Researcher: The binder covers a helix and several neighbouring loops on the surface of a putative bacterial 5'(3')-deoxyribonucleotidase.

The target sequence is: MNNLEKKIVYVDMDFTLCDFGASYLQYKQLHPEEAFPHSVPGFFIGLAPTLGAIETFQWLNEKQDIDLYILTAPSIRNPHSYTEKRLWVEKHLGLEAAYKLIISPNKGLNKGHYLIDDYTEGKGQENFEGKILQFGSKEFPDWKSVQSFFERGY

The starting binder, a 68-residue minibinder and our first reference, is: GYLPNKVRRILEGEGVKIPEKDLKEVVKKVKEVMEEAKQSPDLYAPEVEMMDVIFAYMMKMLAKAAAQ

What holds them together?

Modeller: The binder's third helix lies against target Phe15, Tyr24 and Leu25, while its first helix reaches target Asp118 and Gln134 to Ser137. All structures and outcomes here are model predictions, and experiments might disagree.

Researcher: The first mutant changes binder Leu43 to Glu and Tyr44 to Ser. Gain, loss or no change?

Modeller: A predicted loss. Old and new side chains alike only graze the target, so the contacts explain little, even with binder Asp42 now resting against target Arg77.

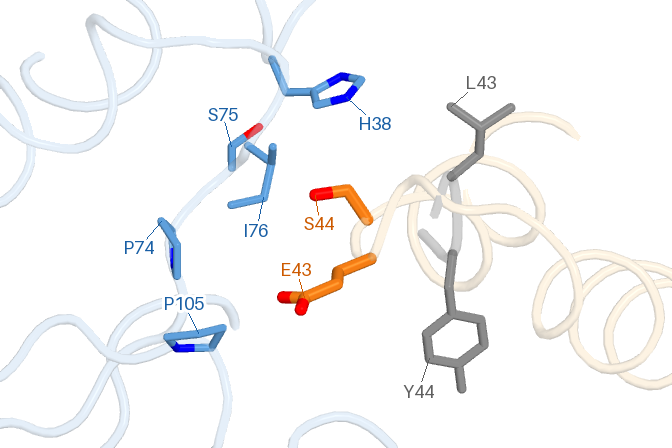
Leu43 to Glu and Tyr44 to Ser near target His38, Pro74 and Ser75, with old side chains gray, new ones orange and target residues blue. Here and below, any dashes link polar atoms that lie close in one sampled model; the text counts only contacts that most of the models share.

Researcher: Is Lys6 to Ser, Tyr44 to Arg and Phe55 to Leu predicted to improve on the reference?

Modeller: No, it is a large step backward, with no reliable binding pose. In the reference, Lys6 forms a salt bridge with target Asp118, and Phe55 covers target Leu25, Lys28 and Gln29. Shrinking both may remove support at separate sites.

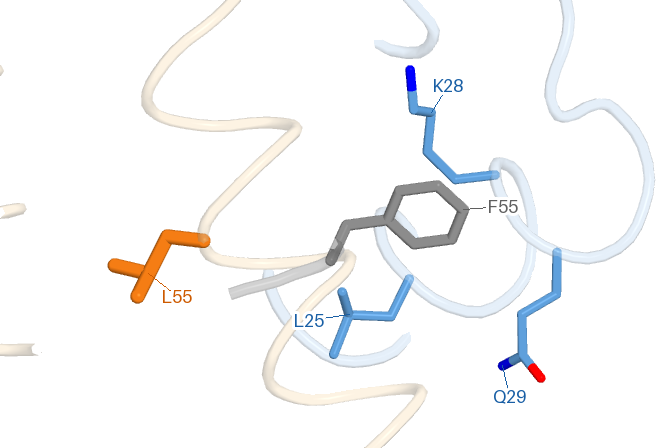
Phe55 to Leu, overlaid on the reference pose beside target Leu25, Lys28 and Gln29.

Researcher: Do Glu14 to Thr, Tyr44 to Ser and Asp52 to Leu favour binding or disfavour it?

Modeller: They strongly disfavour it in the prediction, which finds no convincing placement. Glu14 normally hydrogen-bonds to target Gln26, and Asp52 to target Tyr24. Threonine is probably too short for the first bond, and leucine cannot make the second.

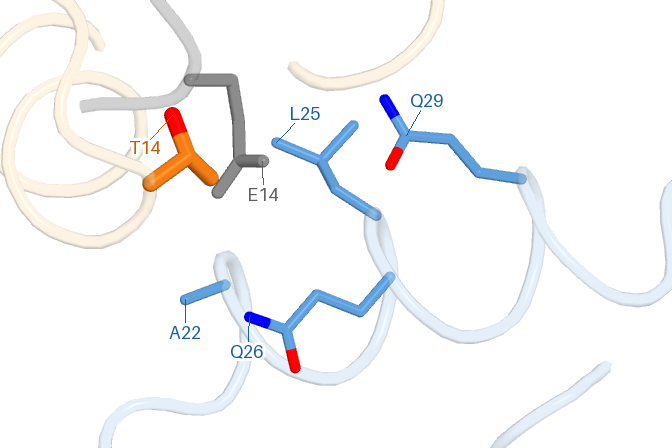
Glu14 to Thr near target Leu25 and Gln26.

Researcher: Would you keep or drop the mutant with Glu14 to Leu and Leu43 to Trp?

Modeller: Drop it; predicted binding suffers. Leu14 still leans on target Leu25 but cannot hydrogen-bond to Gln26, a loss that Trp43's new packing against target Lys123 may not repay.

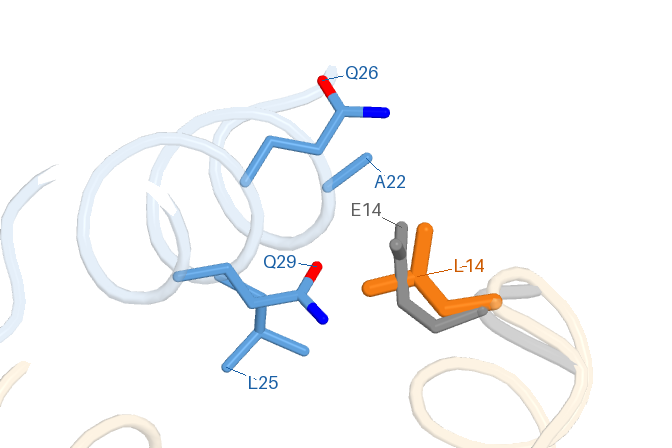
Glu14 to Leu near target Leu25 and Gln26.

Researcher: Gain, loss or no change from Pro46 to Gly, Glu47 to Ala and Phe55 to Trp?

Modeller: A large predicted loss, with the pose left uncertain. Pro46 has no lasting target contact, but flexible glycine could loosen the start of the third helix. Glu47's packing on target Phe15 and Phe55's on Leu25 are also at stake, so the cause is unclear.

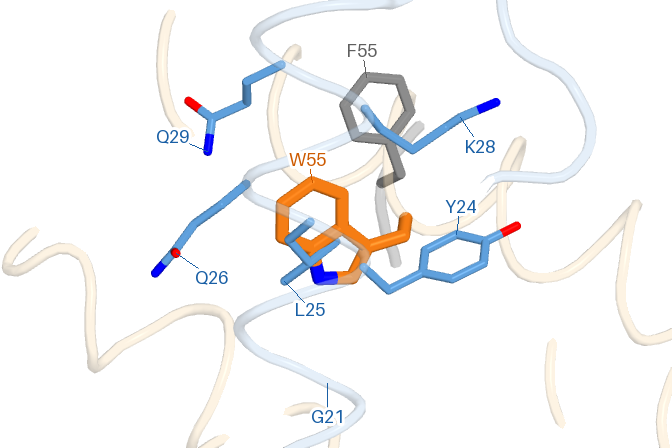
Phe55 to Trp, overlaid on the reference pose beside target Leu25, Lys28 and Gln29.

Researcher: Does Arg9 to Lys, Ile10 to Met and Leu43 to Thr improve on the reference?

Modeller: No, they are predicted to be roughly equal. Lys9 gives up arginine's hydrogen bond to the target Gly136 backbone, and Met10 only brushes target Leu25. In possible compensation, Thr43 settles against target Arg77 and binder Glu14 bonds to target Gln29.

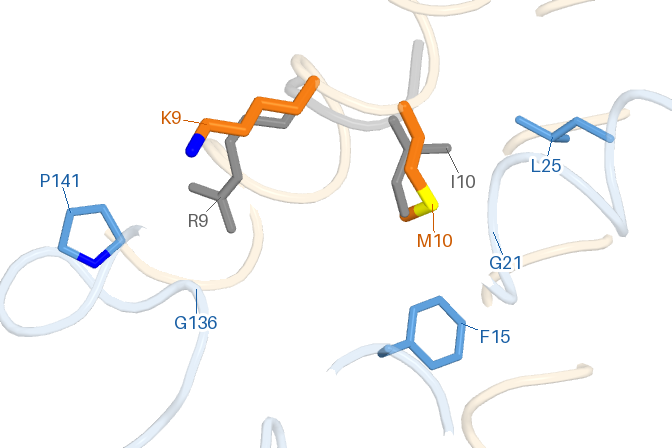
Ile10 to Met and Arg9 to Lys near target Phe15, Leu25, Gly136 and Pro141.

Researcher: Do Glu14 to Gln, Glu36 to Lys and Pro46 to Gly favour binding or disfavour it?

Modeller: They are predicted to disfavour it heavily, and no trustworthy pose emerges. Of the original residues, only Glu14 steadily touches the target. Both mutants with Gly46 lose their pose, hinting that proline's rigidity matters, though neither isolates it.

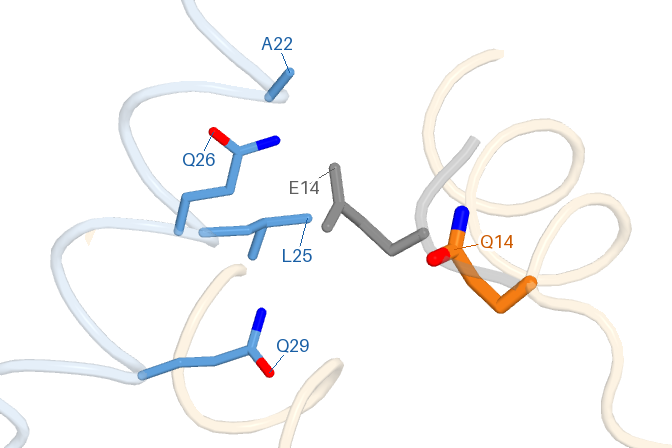
Glu14 to Gln, overlaid on the reference pose beside target Leu25 and Gln26.

Researcher: Keep or drop Tyr2 to Leu with Arg9 to Tyr?

Modeller: Drop it; modelled binding weakens. Tyr2 hydrogen-bonds to the backbone of target Asp118 and Phe135 and lies across Gln134, Gly136 and Ser137, whereas leucine retains only Ser137. Tyr9 also loses the bond to target Gly136, so the first helix seems less well anchored.

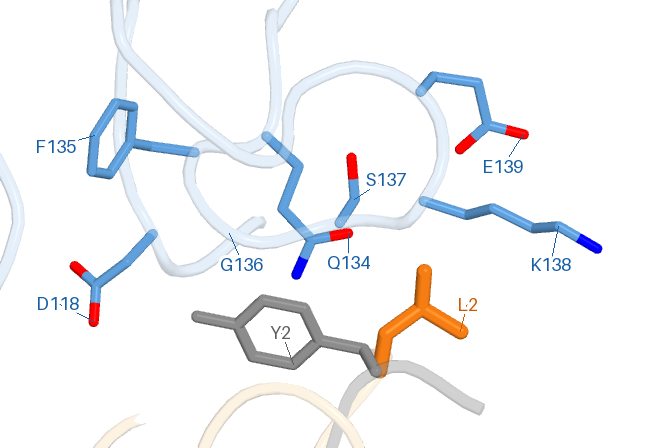
Tyr2 to Leu near target Asp118 and Gln134 to Ser137.

Researcher: Gain, loss or no change from Tyr2 to Phe and Leu62 to Lys?

Modeller: A predicted gain, making this the new reference. Phe2 lacks the hydroxyl for those backbone bonds, but its ring preserves the packing. Lys62 hydrogen-bonds to target Gln29, which leucine hardly reaches. That polar pairing plausibly helps, although the substitutions come together.

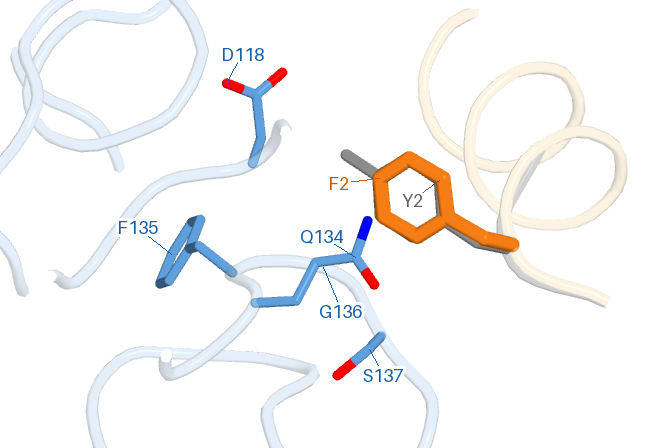
Tyr2 to Phe near target Asp118 and Gln134 to Ser137.

Researcher: Is Phe2 to Tyr, Ile10 to Leu and Met61 to Glu an improvement?

Modeller: No, the prediction is about level, so the reference stays. Tyr2 regains the bond to target Asp118, Leu10 meets target Gly21, and position 61 stays off the interface. Binder Lys38 and Asp52 add salt bridges to target Glu121 and Lys28. Extra contacts need not bring a gain.

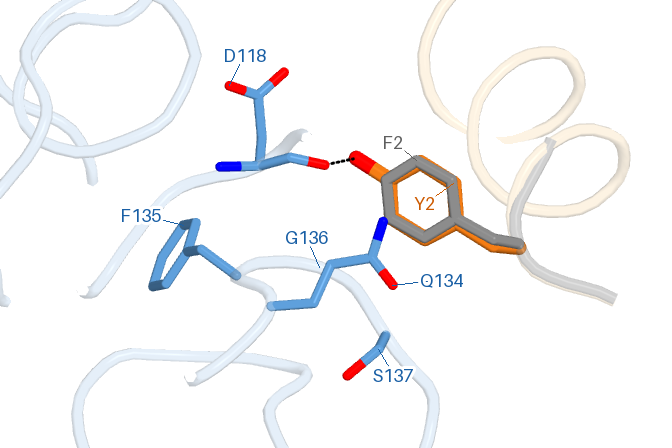
Phe2 to Tyr near target Asp118 and Gln134 to Ser137.

Researcher: Do Lys6 to Glu and Ile10 to Val favour binding or disfavour it?

Modeller: The prediction disfavours them. Glu6 still touches target Phe15 but loses the Asp118 salt bridge and sits near target Asp19, whose like charge probably repels it. Val10 packs against target Gly21 and Leu25, and binder Arg9 pairs with Asp19, but binder Phe2 slips off target Gln134 and Ser137.

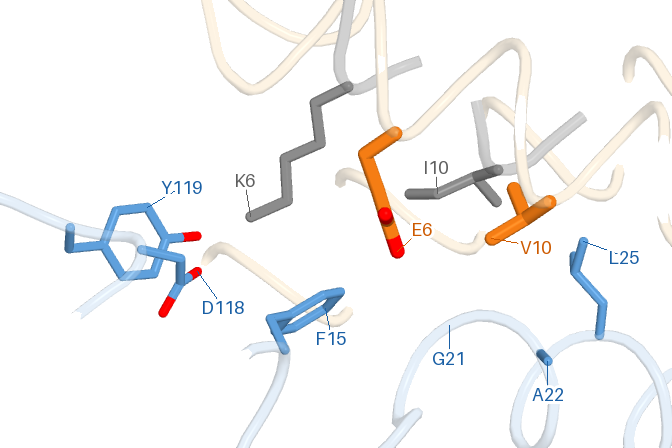
Lys6 to Glu and Ile10 to Val near target Phe15, Leu25 and Asp118.

Researcher: Keep or drop Lys6 to Met, Lys38 to Arg and Lys62 to His?

Modeller: Drop it; expected binding declines. Met6 preserves the packing on target Phe15 but has no charge for Asp118. The shorter His62 loses the hydrogen bond to target Gln29, and Arg38 loses a faint contact with target Glu121. The missing polar bonds are likely causes.

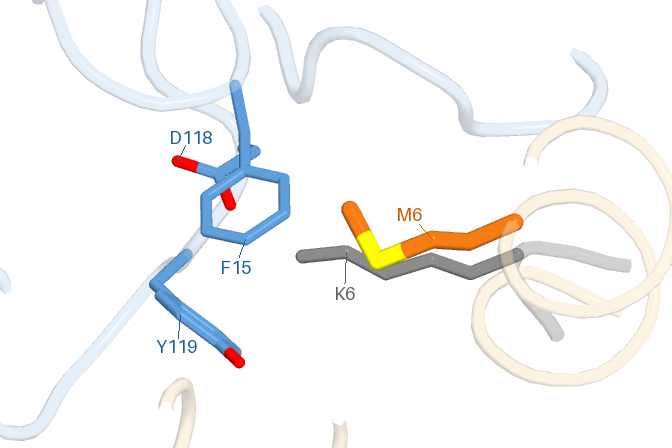
Lys6 to Met near target Phe15 and Asp118.

Researcher: Gain, loss or no change from Glu14 to Lys and Met58 to Gly?

Modeller: A large predicted loss. Lys14 lies against target Ala22 and Leu25 without bonding to Gln26. Gly58 gives up methionine's cover of target Leu25 and Gln29, and glycine may also destabilise the helix.

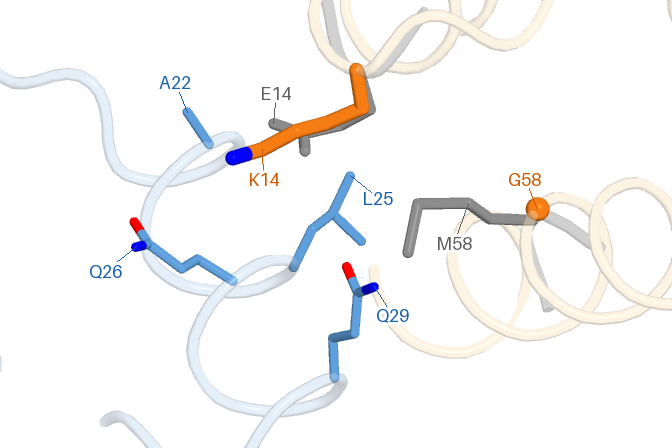
Glu14 to Lys and Met58 to Gly near target Ala22, Leu25, Gln26 and Gln29.

Researcher: Does Lys6 to His with Glu14 to Ala improve on the reference?

Modeller: No, it is a predicted step backward. His6 keeps target Phe15 but loses the Asp118 salt bridge, as glutamate and methionine do, suggesting that packing alone is insufficient there. Ala14 misses target Gln26 and scarcely reaches Leu25.

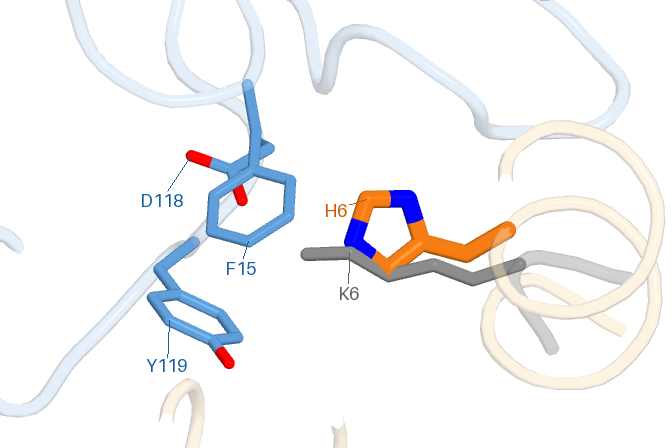
Lys6 to His near target Phe15 and Asp118.

Researcher: Do Glu14 to Asn and Val48 to Tyr favour binding or disfavour it?

Modeller: They sharply disfavour it in the prediction. Asn14 loses the bond to target Gln26. Tyr48 keeps target His38, reaches Phe20 and bonds to Ser75, but abandons valine's contact with Tyr24. Binder Glu47 also loses the salt bridge it has with target Lys123 in the reference, so the bulky ring may shift the helix.

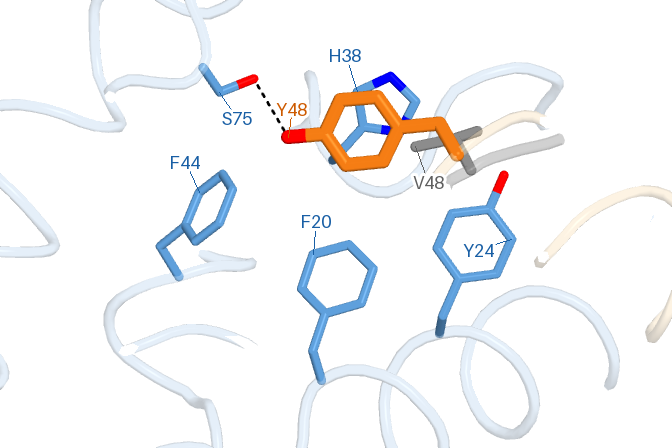
Val48 to Tyr near target Phe20, Tyr24, His38 and Ser75.

Researcher: Keep or drop Ile10 to Val with Lys62 to Arg?

Modeller: Drop it; predicted binding falls. Arg62 retains the hydrogen bond to target Gln29, and Val10 loses only a glancing contact with target Phe15. The contacts offer no clear explanation.

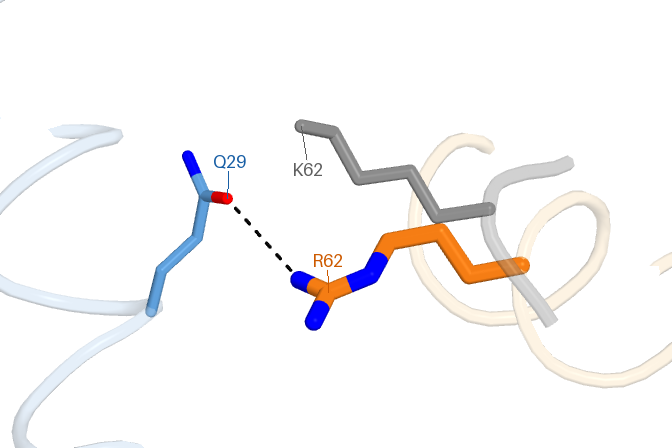
Lys62 to Arg beside target Gln29.

Researcher: Gain, loss or no change from Ile10 to Tyr and Asp52 to Glu?

Modeller: A predicted loss. Tyr10 packs more fully against target Phe15, Gly21 and Leu25, and Glu52 keeps target Tyr24 while adding a salt bridge to Lys28. However, binder Met58 leaves target Leu25 and binder Glu47 loses target Lys123. The larger side chains may displace existing contacts.

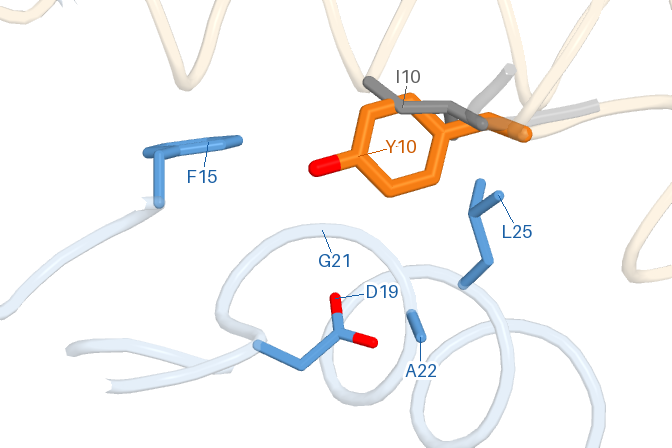
Ile10 to Tyr near target Phe15, Gly21 and Leu25.

Researcher: Is Phe2 to Tyr, Glu47 to Pro and Glu49 to Ala an improvement?

Modeller: Yes, a predicted improvement, and it becomes the reference. Tyr2 restores the backbone bonds to target Asp118 and Phe135. Pro47 gives up the bridge to target Lys123 but stays on Phe15, and may stiffen the start of the helix. Position 49 remains off the interface, while binder Asp42 gains packing on target Ile76 and a salt bridge to Arg77. No single substitution can take the credit.

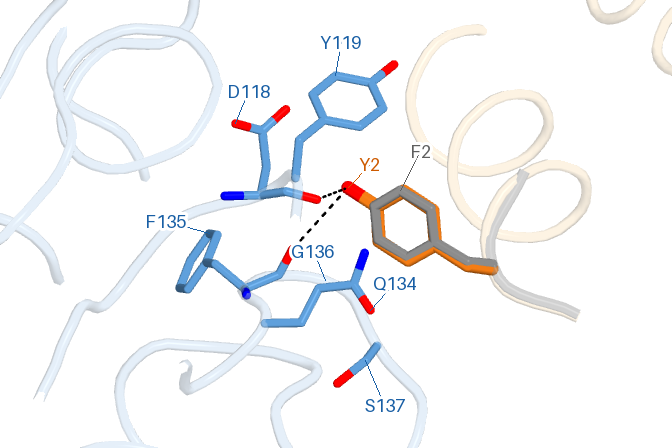
Phe2 to Tyr near target Asp118, Phe135 and Gly136.

Researcher: Do Tyr2 to Phe, Arg9 to Lys and Phe55 to Trp favour binding or disfavour it?

Modeller: They disfavour it in the prediction. Phe2 loses the backbone bonds, Lys9 bonds to the backbone of target Pro141 instead of Gly136, and Trp55 keeps phenylalanine's partners. Binder Asp42 also leaves target Ile76 and Arg77. Phe2 appears in an earlier gain, so its effect may depend on context.

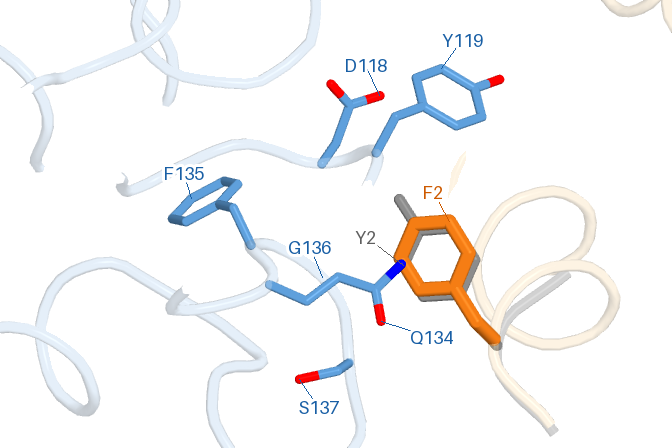
Tyr2 to Phe near target Asp118, Phe135 and Gly136.

Researcher: Which design comes out best overall?

Modeller: The one carrying Glu47 to Pro, Glu49 to Ala and Leu62 to Lys, with Tyr2 restored. It is predicted to bind far better than the start, with a confidently modelled interface.

Its sequence is: GYLPNKVRRILEGEGVKIPEKDLKEVVKKVKEVMEEAKQSPDLYAPPVAMMDVIFAYMMKMKAKAAAQ

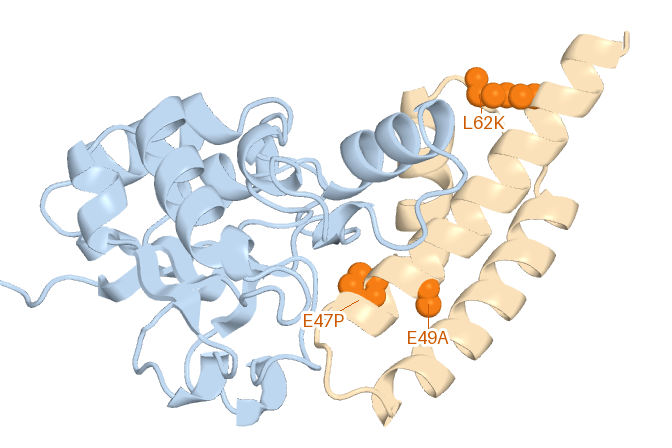
The final complex, with the target pale blue, the binder pale orange and side chains that differ from the start as orange spheres.

Researcher: What does this target want from a binder?

Modeller: The predictions favour a nonpolar face over target Phe15, Tyr24 and Leu25, supplied by binder Pro47, Val48, Met50, Met51, Ile54, Phe55 and Met58. Binder Tyr44, though unchanged, sits among target Phe20, His38 and Pro74 in the final complex, hydrogen-bonding to target Asp14 and Lys85.

Around that face, they favour an aromatic ring at binder position 2 against target Gln134 to Ser137, Lys6 for target Asp118, Arg9 for target Gly136, Asp42 for target Arg77, Asp52 for target Tyr24 and Lys62 near target Gln29. Every mutant replacing binder Glu14 fares worse, although the final pose shows only its packing on target Leu25.

They argue against removing the positive charge at binder position 6, placing glycine at 46 or 58, and putting bulky rings at 10 or 48. Every mutant combines substitutions, so these preferences remain inferences.